Mutating an antibody Fv against antibiotic biosynthesis monooxygenase

The target is antibiotic biosynthesis monooxygenase from Actinomycetes bacterium: MIVISGRMRFDPAHRDHALAEIAPVVAATATEEGNVHYRYYADLEDPNVLLLFEEWRDDEALQAHFAQPYVLSFLEQLPTLGMVEASVHRYDVSTKSLMG

The starting Fv, numbered sequentially along each chain (H: heavy, L: light, target residues unprefixed), is: VH: QVQLQQSGPGLVKPSGTLSLTCAVSGASVSFFSYWSWVRQSPGRGLEWIGGIGYFDMTNYSPSLKSRVTMSVDQPKNQFSLHLTSVTAADTAVYYCARLGISSSYWGQGTLVTVSS VL: DIQLTQSPSSLSVSVGDRVTITCRASQAIGNNLAWYQQKPGKAPKLLLYAASTLQSGVPSRFSGSGSGTDFTLTISSLQPEDFATYYCQHHNLETFFGGGTKVEIK

Backbone model:
Amino acid sequence: MIVISGRMRFDPAHRDHALAEIAPVVAATATEEGNVHYRYYADLEDPNVLLLFEEWRDDEALQAHFAQPYVLSFLEQLPTLGMVEASVHRYDVSTKSLMG
Amino acid sequence: QVQLQQSGPGLVKPSGTLSLTCAVSGASVSFFSYWSWVRQSPGRGLEWIGGIGYFDMTNYSPSLKSRVTMSVDQPKNQFSLHLTSVTAADTAVYYCARLGISSSYWGQGTLVTVSS
Amino acid sequence: DIQLTQSPSSLSVSVGDRVTITCRASQAIGNNLAWYQQKPGKAPKLLLYAASTLQSGVPSRFSGSGSGTDFTLTISSLQPEDFATYYCQHHNLETFFGGGTKVEIK
């Protein structure tokens, strides 16, 4: 299993436009067979900070995601959406266990 | 403005390693972008070699996969190509590129000759 | 693995001629096809993407059509600056180029 954790800050003037462009990507990603989870969340203290949390069955599933035209189009557009900070991490996960 | 500047030797001996570097300005190499190498033999068409992007994930042309590696140097905002065990068939103009859905940016091209 | 077959491999034409170049994909690729122009000693230049969408600054005499497996680039009235080699291209994480079509002066 692969986990992707992204933290992004958007300039306030562009945030609503960025959310509008993100929404169809989330919807389309949810239909991918290898996707386990794909959601954006707003930071509780700063609504201009978004966390992206993704779970993918394996590396093949993640690579198939990056092959999607809608993903490539969105990534190309990102510099125009007012993203001023970003950090993204990949985790190769050996086990996932329910705790609640 | 995204700009790509290539560097590396233009002459490589048979059985040696072809090594090229692409310096990028106006965009980040290892973040939300996908960077490719493409070559063109004299009088022949364009051949995609491979790409590197999101978290250094790589994709290589099946015909070259066993001899190709690509890497990113994030501090220098550069990405590199290494092609091993070269023969005269690898003589070509090599381009680094950012190949997008609705845009493309290309380096200046480097003629690499494989000769004794 | 996707193969793109261009035809013809070359054309000998005159200024003002209508030029048609075809590209066939070995499997359905939707509209995910681009057209590039390349002049000697220069890097390829993107002309059209998504089969039919003109890149900014590309003259309207260039047009593209098709979806699925069969695609066409048309130059409605060839100009002197249009003598070049043209490539079709499909791009996801892997990139595939057609063999090229050289458009030469008659």

All structures and binding effects here are computed rather than measured, and they may be mistaken.

Q: The starting design is the first reference, and its contacts are unknown because it has no reliable pose. True or false: the variant with H:Y54->Q in CDR-H2 and H:S102->A in CDR-H3 is predicted to bind less tightly.

A: True, predicted binding is weaker. The variant has no reliable pose either, so contacts cannot explain the drop.

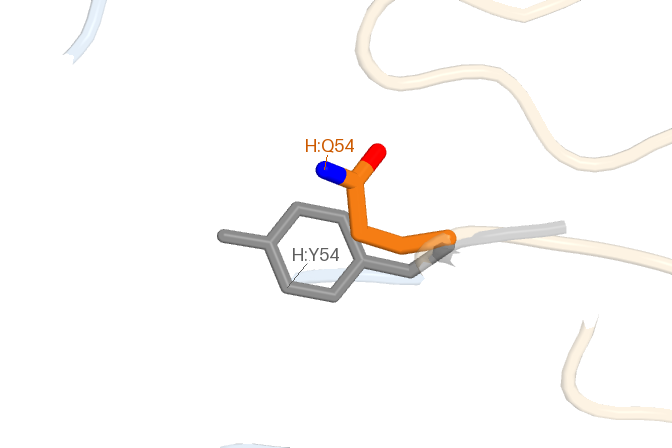
H:Y54->Q, with the old binder laid onto the new pose, the old side chain gray and the new one orange; target residues, blue in close-ups, are too distant to appear. Only one of the repeated predictions is pictured each time, with dashes for its possible hydrogen bonds; some don't hold up in repeat predictions, and the text doesn't count them.

Q: Is a variant with H:Y54->D and H:F55->M, replacing neighbouring CDR-H2 aromatics, expected to bind better or worse than the reference?

A: Worse; predicted binding drops. Two rings disappear and a negative charge arrives, but with the pose unresolved neither mutation can be singled out.

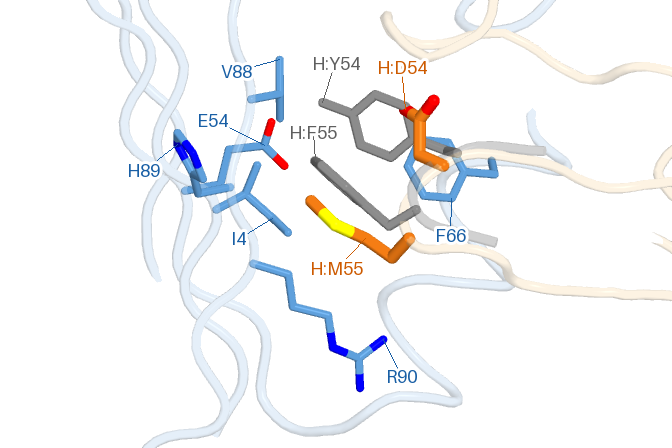
H:F55->M and H:Y54->D with target residues including F66, V88 and R90.

Q: What is the verdict on H:F31->S in CDR-H1, H:M57->E in CDR-H2 and H:R98->T in CDR-H3?

A: Detrimental, as modelled. The loops become less hydrophobic and more negative, though there is no dependable structure to link either change to the result.

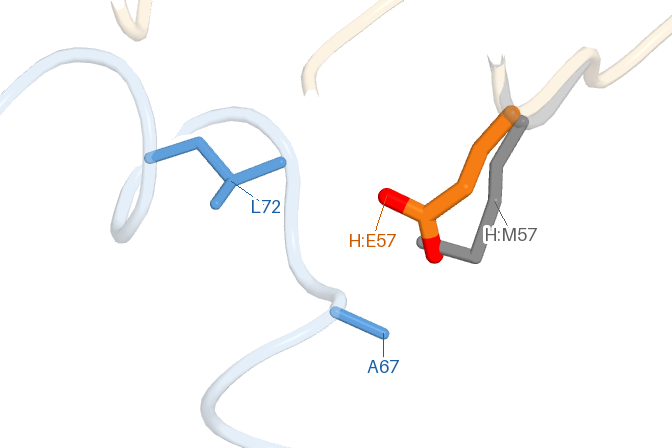
H:M57->E with target A67 and L72, the old binder laid onto the new pose.

Q: True or false: H:N59->S in CDR-H2 strengthens predicted binding.

A: False; it is essentially unchanged, and the reference stays. One small polar side chain replaces another, and the pose remains uncertain.

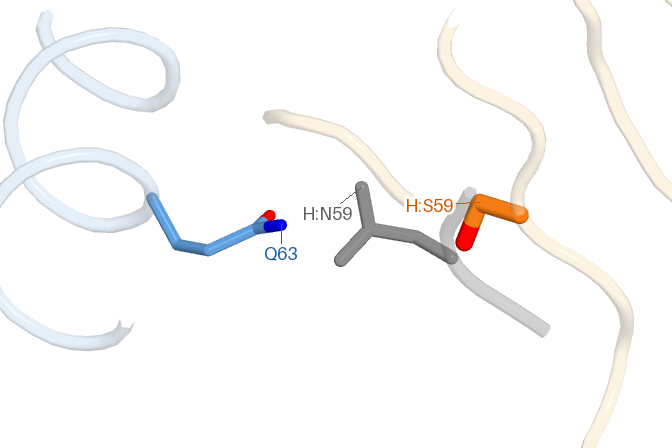
H:N59->S with target Q63.

Q: Does L:N92->W in CDR-L3 leave modelled binding better or worse than that of the reference?

A: Worse. A bulky indole replaces a small amide, but without a trustworthy pose there is no telling whether crowding is the cause.

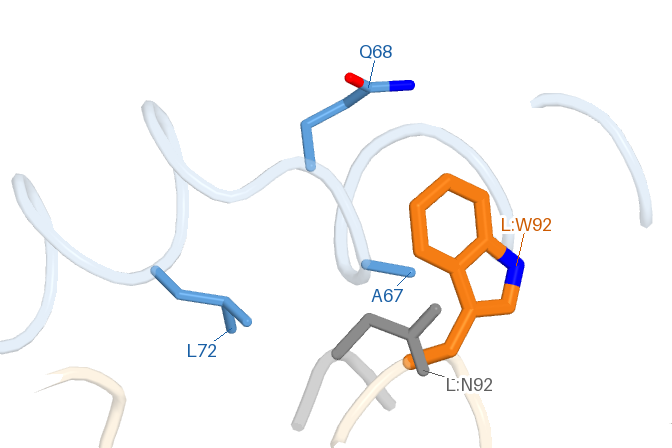
L:N92->W with target A67, Q68 and L72.

Q: Are H:G100->I and H:S102->L in CDR-H3, together with L:N32->S in CDR-L1, expected to enhance or reduce affinity?

A: They are expected to reduce it. This combination adds hydrophobic bulk to CDR-H3 without settling the pose, so the cause remains open.

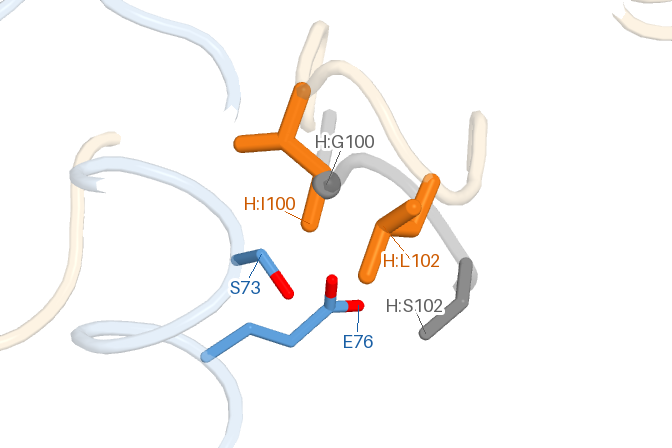
H:S102->L and H:G100->I with target S73 and E76.

Q: True or false: the variant with H:F32->A in CDR-H1, plus H:R98->G and H:S102->I in CDR-H3, is predicted to bind less tightly than the reference.

A: False; predicted binding is roughly equal, and the mutations are not kept. A tie between two designs that cannot be placed reliably says little about these positions.

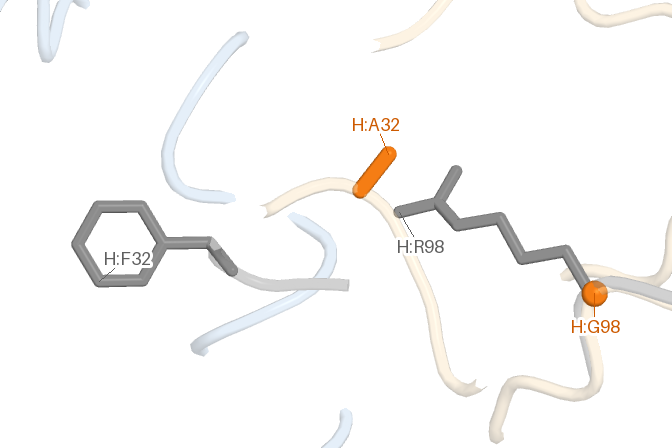
H:F32->A and H:R98->G, the old binder laid onto the new pose, with no target residue near enough to draw.

Q: Would H:N59->Y in CDR-H2 with H:I101->Y in CDR-H3 be expected to bind better or worse than the reference?

A: Better; predicted binding improves, and this variant becomes the reference. A defined pose now appears. H:Y59 hydrogen-bonds to target Q63, while H:Y101 lies against the helical target residues P69, L72 and S73 and makes a backbone hydrogen bond to E76. Tyrosine offers both a broad ring and a far-reaching hydroxyl, which may help seat the Fv, but the two mutations cannot be credited separately.

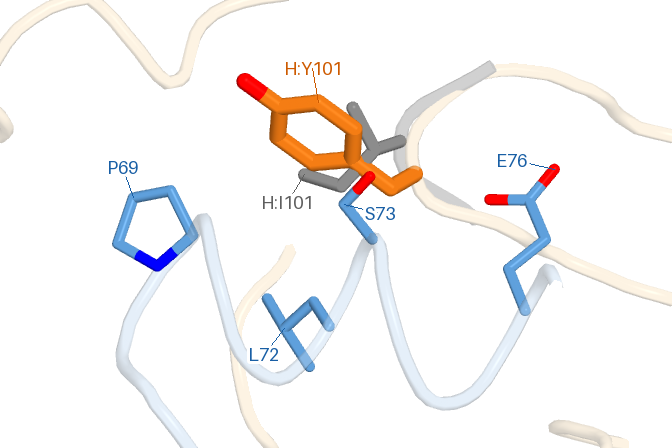
H:I101->Y with target P69, L72, S73 and E76.

Q: H:F55 in CDR-H2 rests against target F66, L75 and V88. What is the verdict on H:F55->R?

A: Strongly detrimental in the prediction. The pose is no longer reliable, probably because a charged guanidinium is a poor substitute for a phenyl ring among nonpolar side chains.

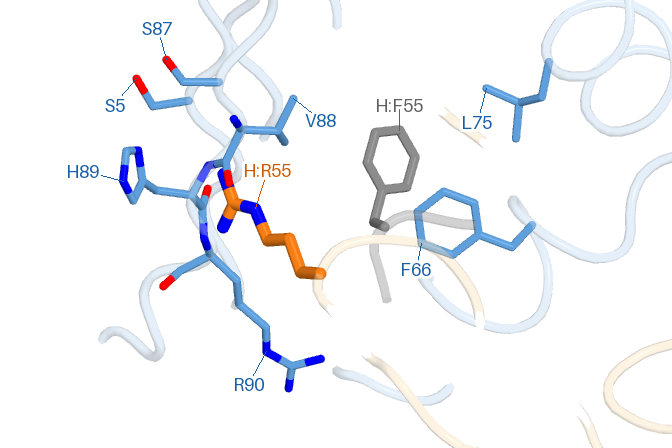
H:F55->R, laid onto the earlier pose, with target residues including F66, L75, V88 and R90.

Q: H:F32 in CDR-H1 contacts target L75, L78, M83 and A86. True or false: H:F32->M strengthens predicted binding.

A: True, it improves, and the mutation is carried forward. H:M32 sits against target L78, P79 and M83. Its neighbours adjust too: H:Y54 trades target L72 for L78, and H:F55 leaves F66 and L75. Flexible methionine may let the loops fit this hydrophobic patch more comfortably than a rigid ring does.

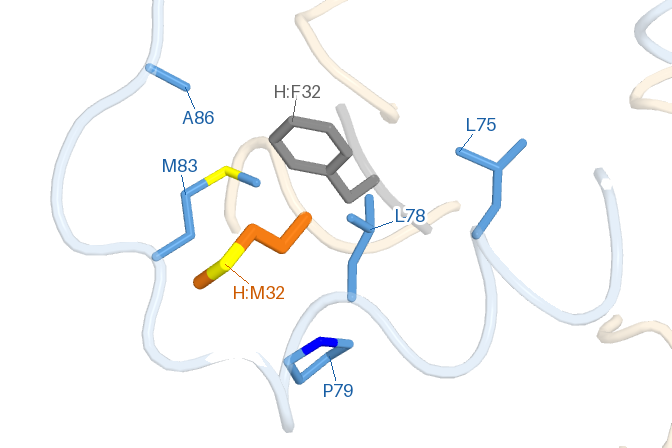
H:F32->M with target L75, L78, P79, M83 and A86.

Q: L:H91 in CDR-L3 only grazes target L72. Does L:H91->F leave modelled binding better or worse?

A: Better, and the variant becomes the reference. L:F91 now packs against target L72. A larger, nonpolar ring is plausibly a better partner for leucine than the polar imidazole.

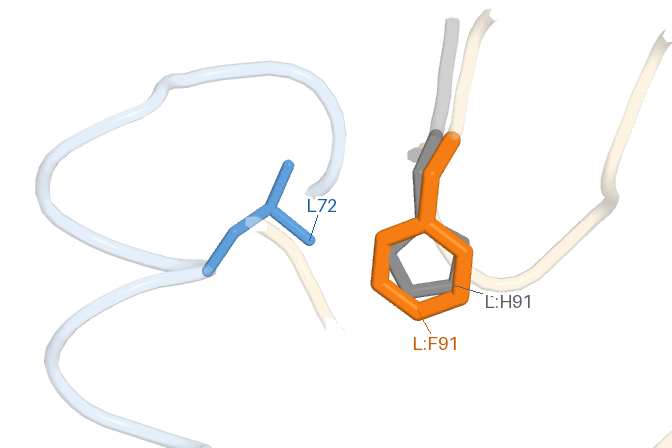
L:H91->F with target L72.

Q: H:F55 now nestles among target L78, M83, A86 and V88. Is H:F55->V expected to enhance or reduce affinity?

A: It is expected to reduce it sharply. H:V55 hardly reaches target V88, and H:Y54 loses its contact with L78. Valine is hydrophobic but short, which suggests that this position needs size as well as nonpolar character.

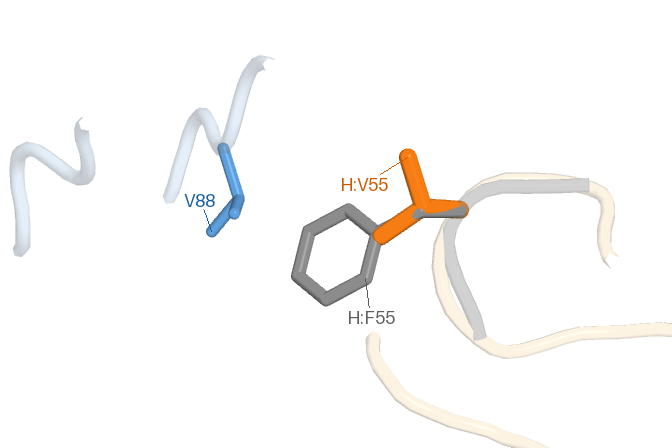
H:F55->V with target V88, the old binder laid onto the new pose.

Q: H:Y54 hydrogen-bonds to the backbone of target L75 and leans on L75 and L78. H:Y101 covers target P69 and L72, and its backbone bonds to E76. True or false: H:Y54->D with H:Y101->F is predicted to bind less tightly than the reference.

A: True, and by a wide margin. No dependable pose remains. Phenylalanine preserves a ring, whereas aspartate puts a charge beside leucines, so H:Y54->D is the likelier cause, although this variant does not isolate it.

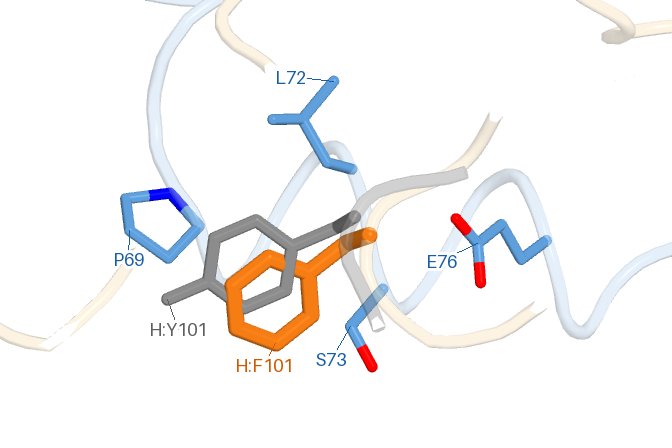
H:Y101->F with target P69, L72, S73 and E76.

Q: H:S102 hydrogen-bonds to target E76 through both backbone and side chain, and L:N92 touches target A67. Would H:S102->R with L:N92->T be expected to bind better or worse than the reference?

A: Better; predicted binding improves, and both mutations enter the reference. H:R102 retains only the backbone bond to target E76, L:T92 still touches A67, and H:Y59 gains packing against Q63. Arginine might benefit from the nearby negative charge, but no salt bridge appears, and the contacts do not clearly explain the gain.

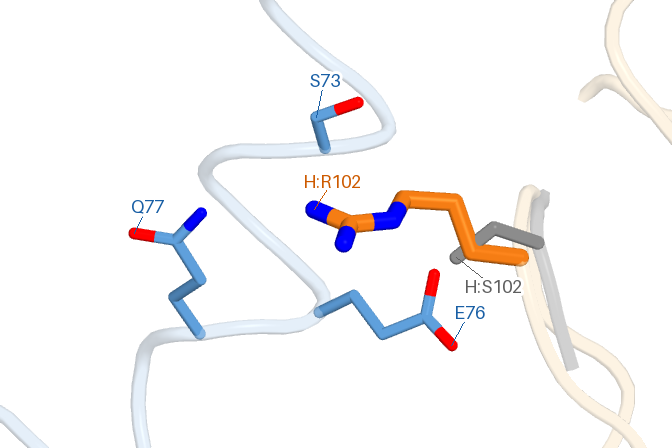
H:S102->R with target S73, E76 and Q77.

Q: H:F31 in CDR-H1 lies across target M83, E85 and A86. What is the verdict on H:F31->M?

A: Neutral, as modelled, so H:F31 stays. H:M31 merely brushes target A86, H:M32 loses P79, and H:Y59 loses its packing on Q63. These losses carry no evident cost, which suggests that this part of the interface is forgiving.

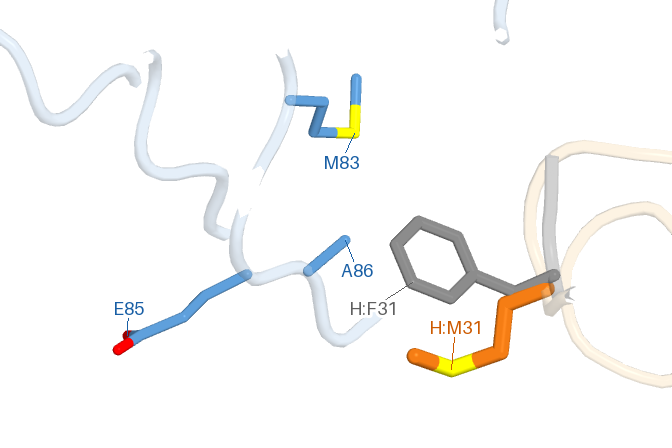
H:F31->M with target M83, E85 and A86.

Q: H:G100 scarcely meets target E76, H:R102 bonds to it through the backbone, and L:T53 in CDR-L2 has no consistent target contact. True or false: H:G100->A, H:R102->S and L:T53->N together strengthen predicted binding.

A: True, it improves, and all three are kept. H:A100 packs against target E76 and H:S102 regains its side-chain hydrogen bond, although H:Y101 loses its backbone bond to that glutamate. L:N53 makes no lasting contact. A closer fit of small residues around target E76 is a plausible reason, but each mutation's share is unknown.

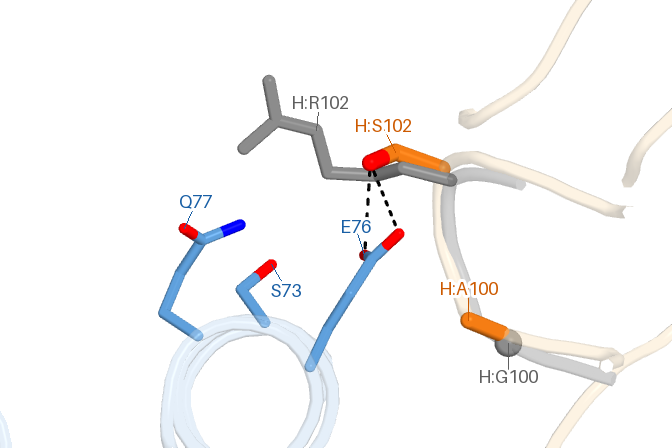
H:R102->S and H:G100->A with target S73, E76 and Q77.

Q: In CDR-H2, H:Y54 still engages target L75 and L78, and H:M57 rests on target F66. Does H:Y54->R with H:M57->W leave modelled binding better or worse?

A: Much worse. The pose becomes uncertain. Arginine brings charge to the leucine patch, and tryptophan may be too bulky beside target F66; either or both could be responsible.

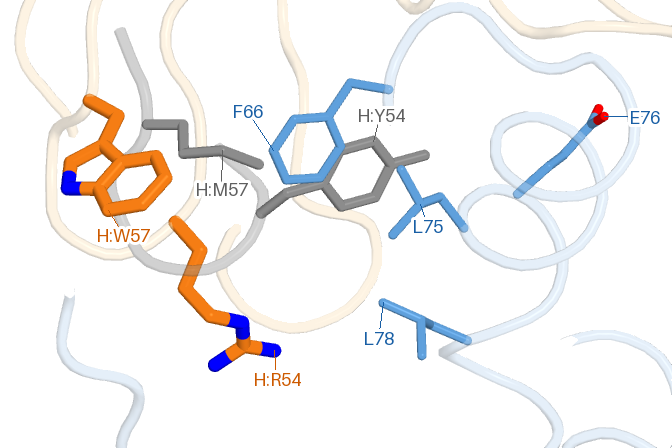
H:Y54->R and H:M57->W, laid onto the earlier pose, with target F66, L75, E76 and L78.

Q: H:Y54 and H:F55 together cover target L75, L78, M83, A86 and V88, while H:R98 skims E76 and P79. Are H:Y54->S, H:F55->Y and H:R98->V together expected to enhance or reduce affinity?

A: They are expected to reduce it greatly. The Fv can no longer be placed with confidence. Serine removes a packing ring, tyrosine may bury a hydroxyl in a nonpolar site, and valine removes a positive charge near target E76, but these effects cannot be separated.

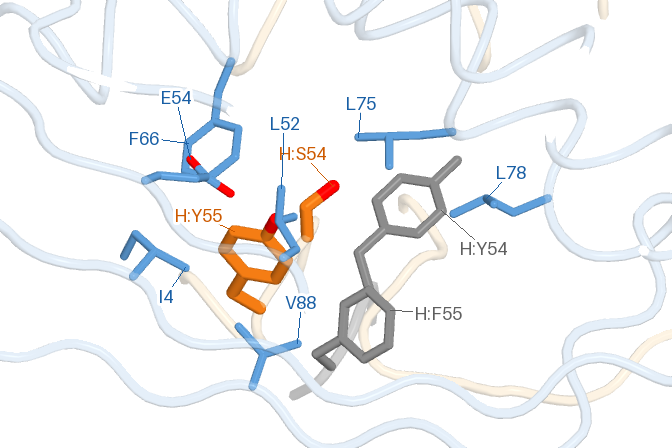
H:F55->Y and H:Y54->S with target residues including F66, L75, L78 and V88.

The best design overall carries H:F32->M, H:N59->Y, H:G100->A, H:I101->Y, L:T53->N, L:H91->F and L:N92->T. It has a confidently modelled interface and is predicted to bind far better than the start.

Its sequence is: VH: QVQLQQSGPGLVKPSGTLSLTCAVSGASVSFMSYWSWVRQSPGRGLEWIGGIGYFDMTYYSPSLKSRVTMSVDQPKNQFSLHLTSVTAADTAVYYCARLAYSSSYWGQGTLVTVSS VL: DIQLTQSPSSLSVSVGDRVTITCRASQAIGNNLAWYQQKPGKAPKLLLYAASNLQSGVPSRFSGSGSGTDFTLTISSLQPEDFATYYCQHFTLETFFGGGTKVEIK

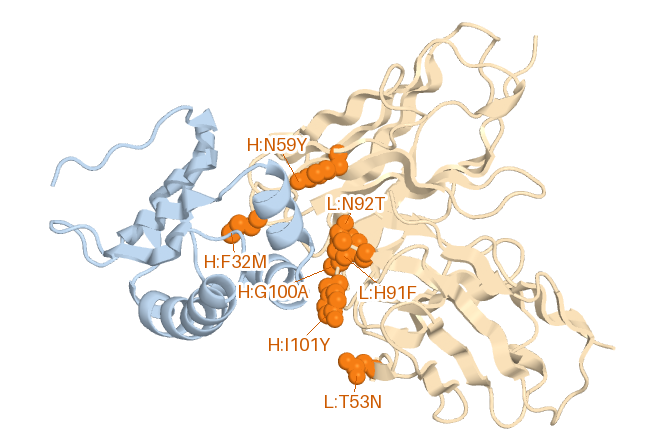
The whole final complex, with the target pale blue, the binder pale orange and side chains that differ from the start as orange spheres.

Against this target, the predictions favor broad hydrophobic coverage of L75, L78, P79, M83, A86 and V88. The clearest need is a large nonpolar side chain at H:F55. Beside it, H:Y54 supplies a ring and a hydrogen bond to the target backbone, and flexible H:M32 does better than phenylalanine. H:F31 is more tolerant, accepting methionine.

Along the helical target surface from F66 to L72, the models favor aromatic rings at L:F91 and H:Y101, supported by H:M57, L:T92 and L:L93. H:Y101 is only ever introduced together with H:Y59, whose contact with target Q63 does not persist in the final interface. The polar focus is target E76, which the best design surrounds with small residues: H:A100 for packing, and H:S102 and H:S103 for backbone and side-chain hydrogen bonds.

The predictions argue against making H:F55 charged or short. They also discourage replacing H:Y54, since every variant that does so fares worse, although each carries other mutations too.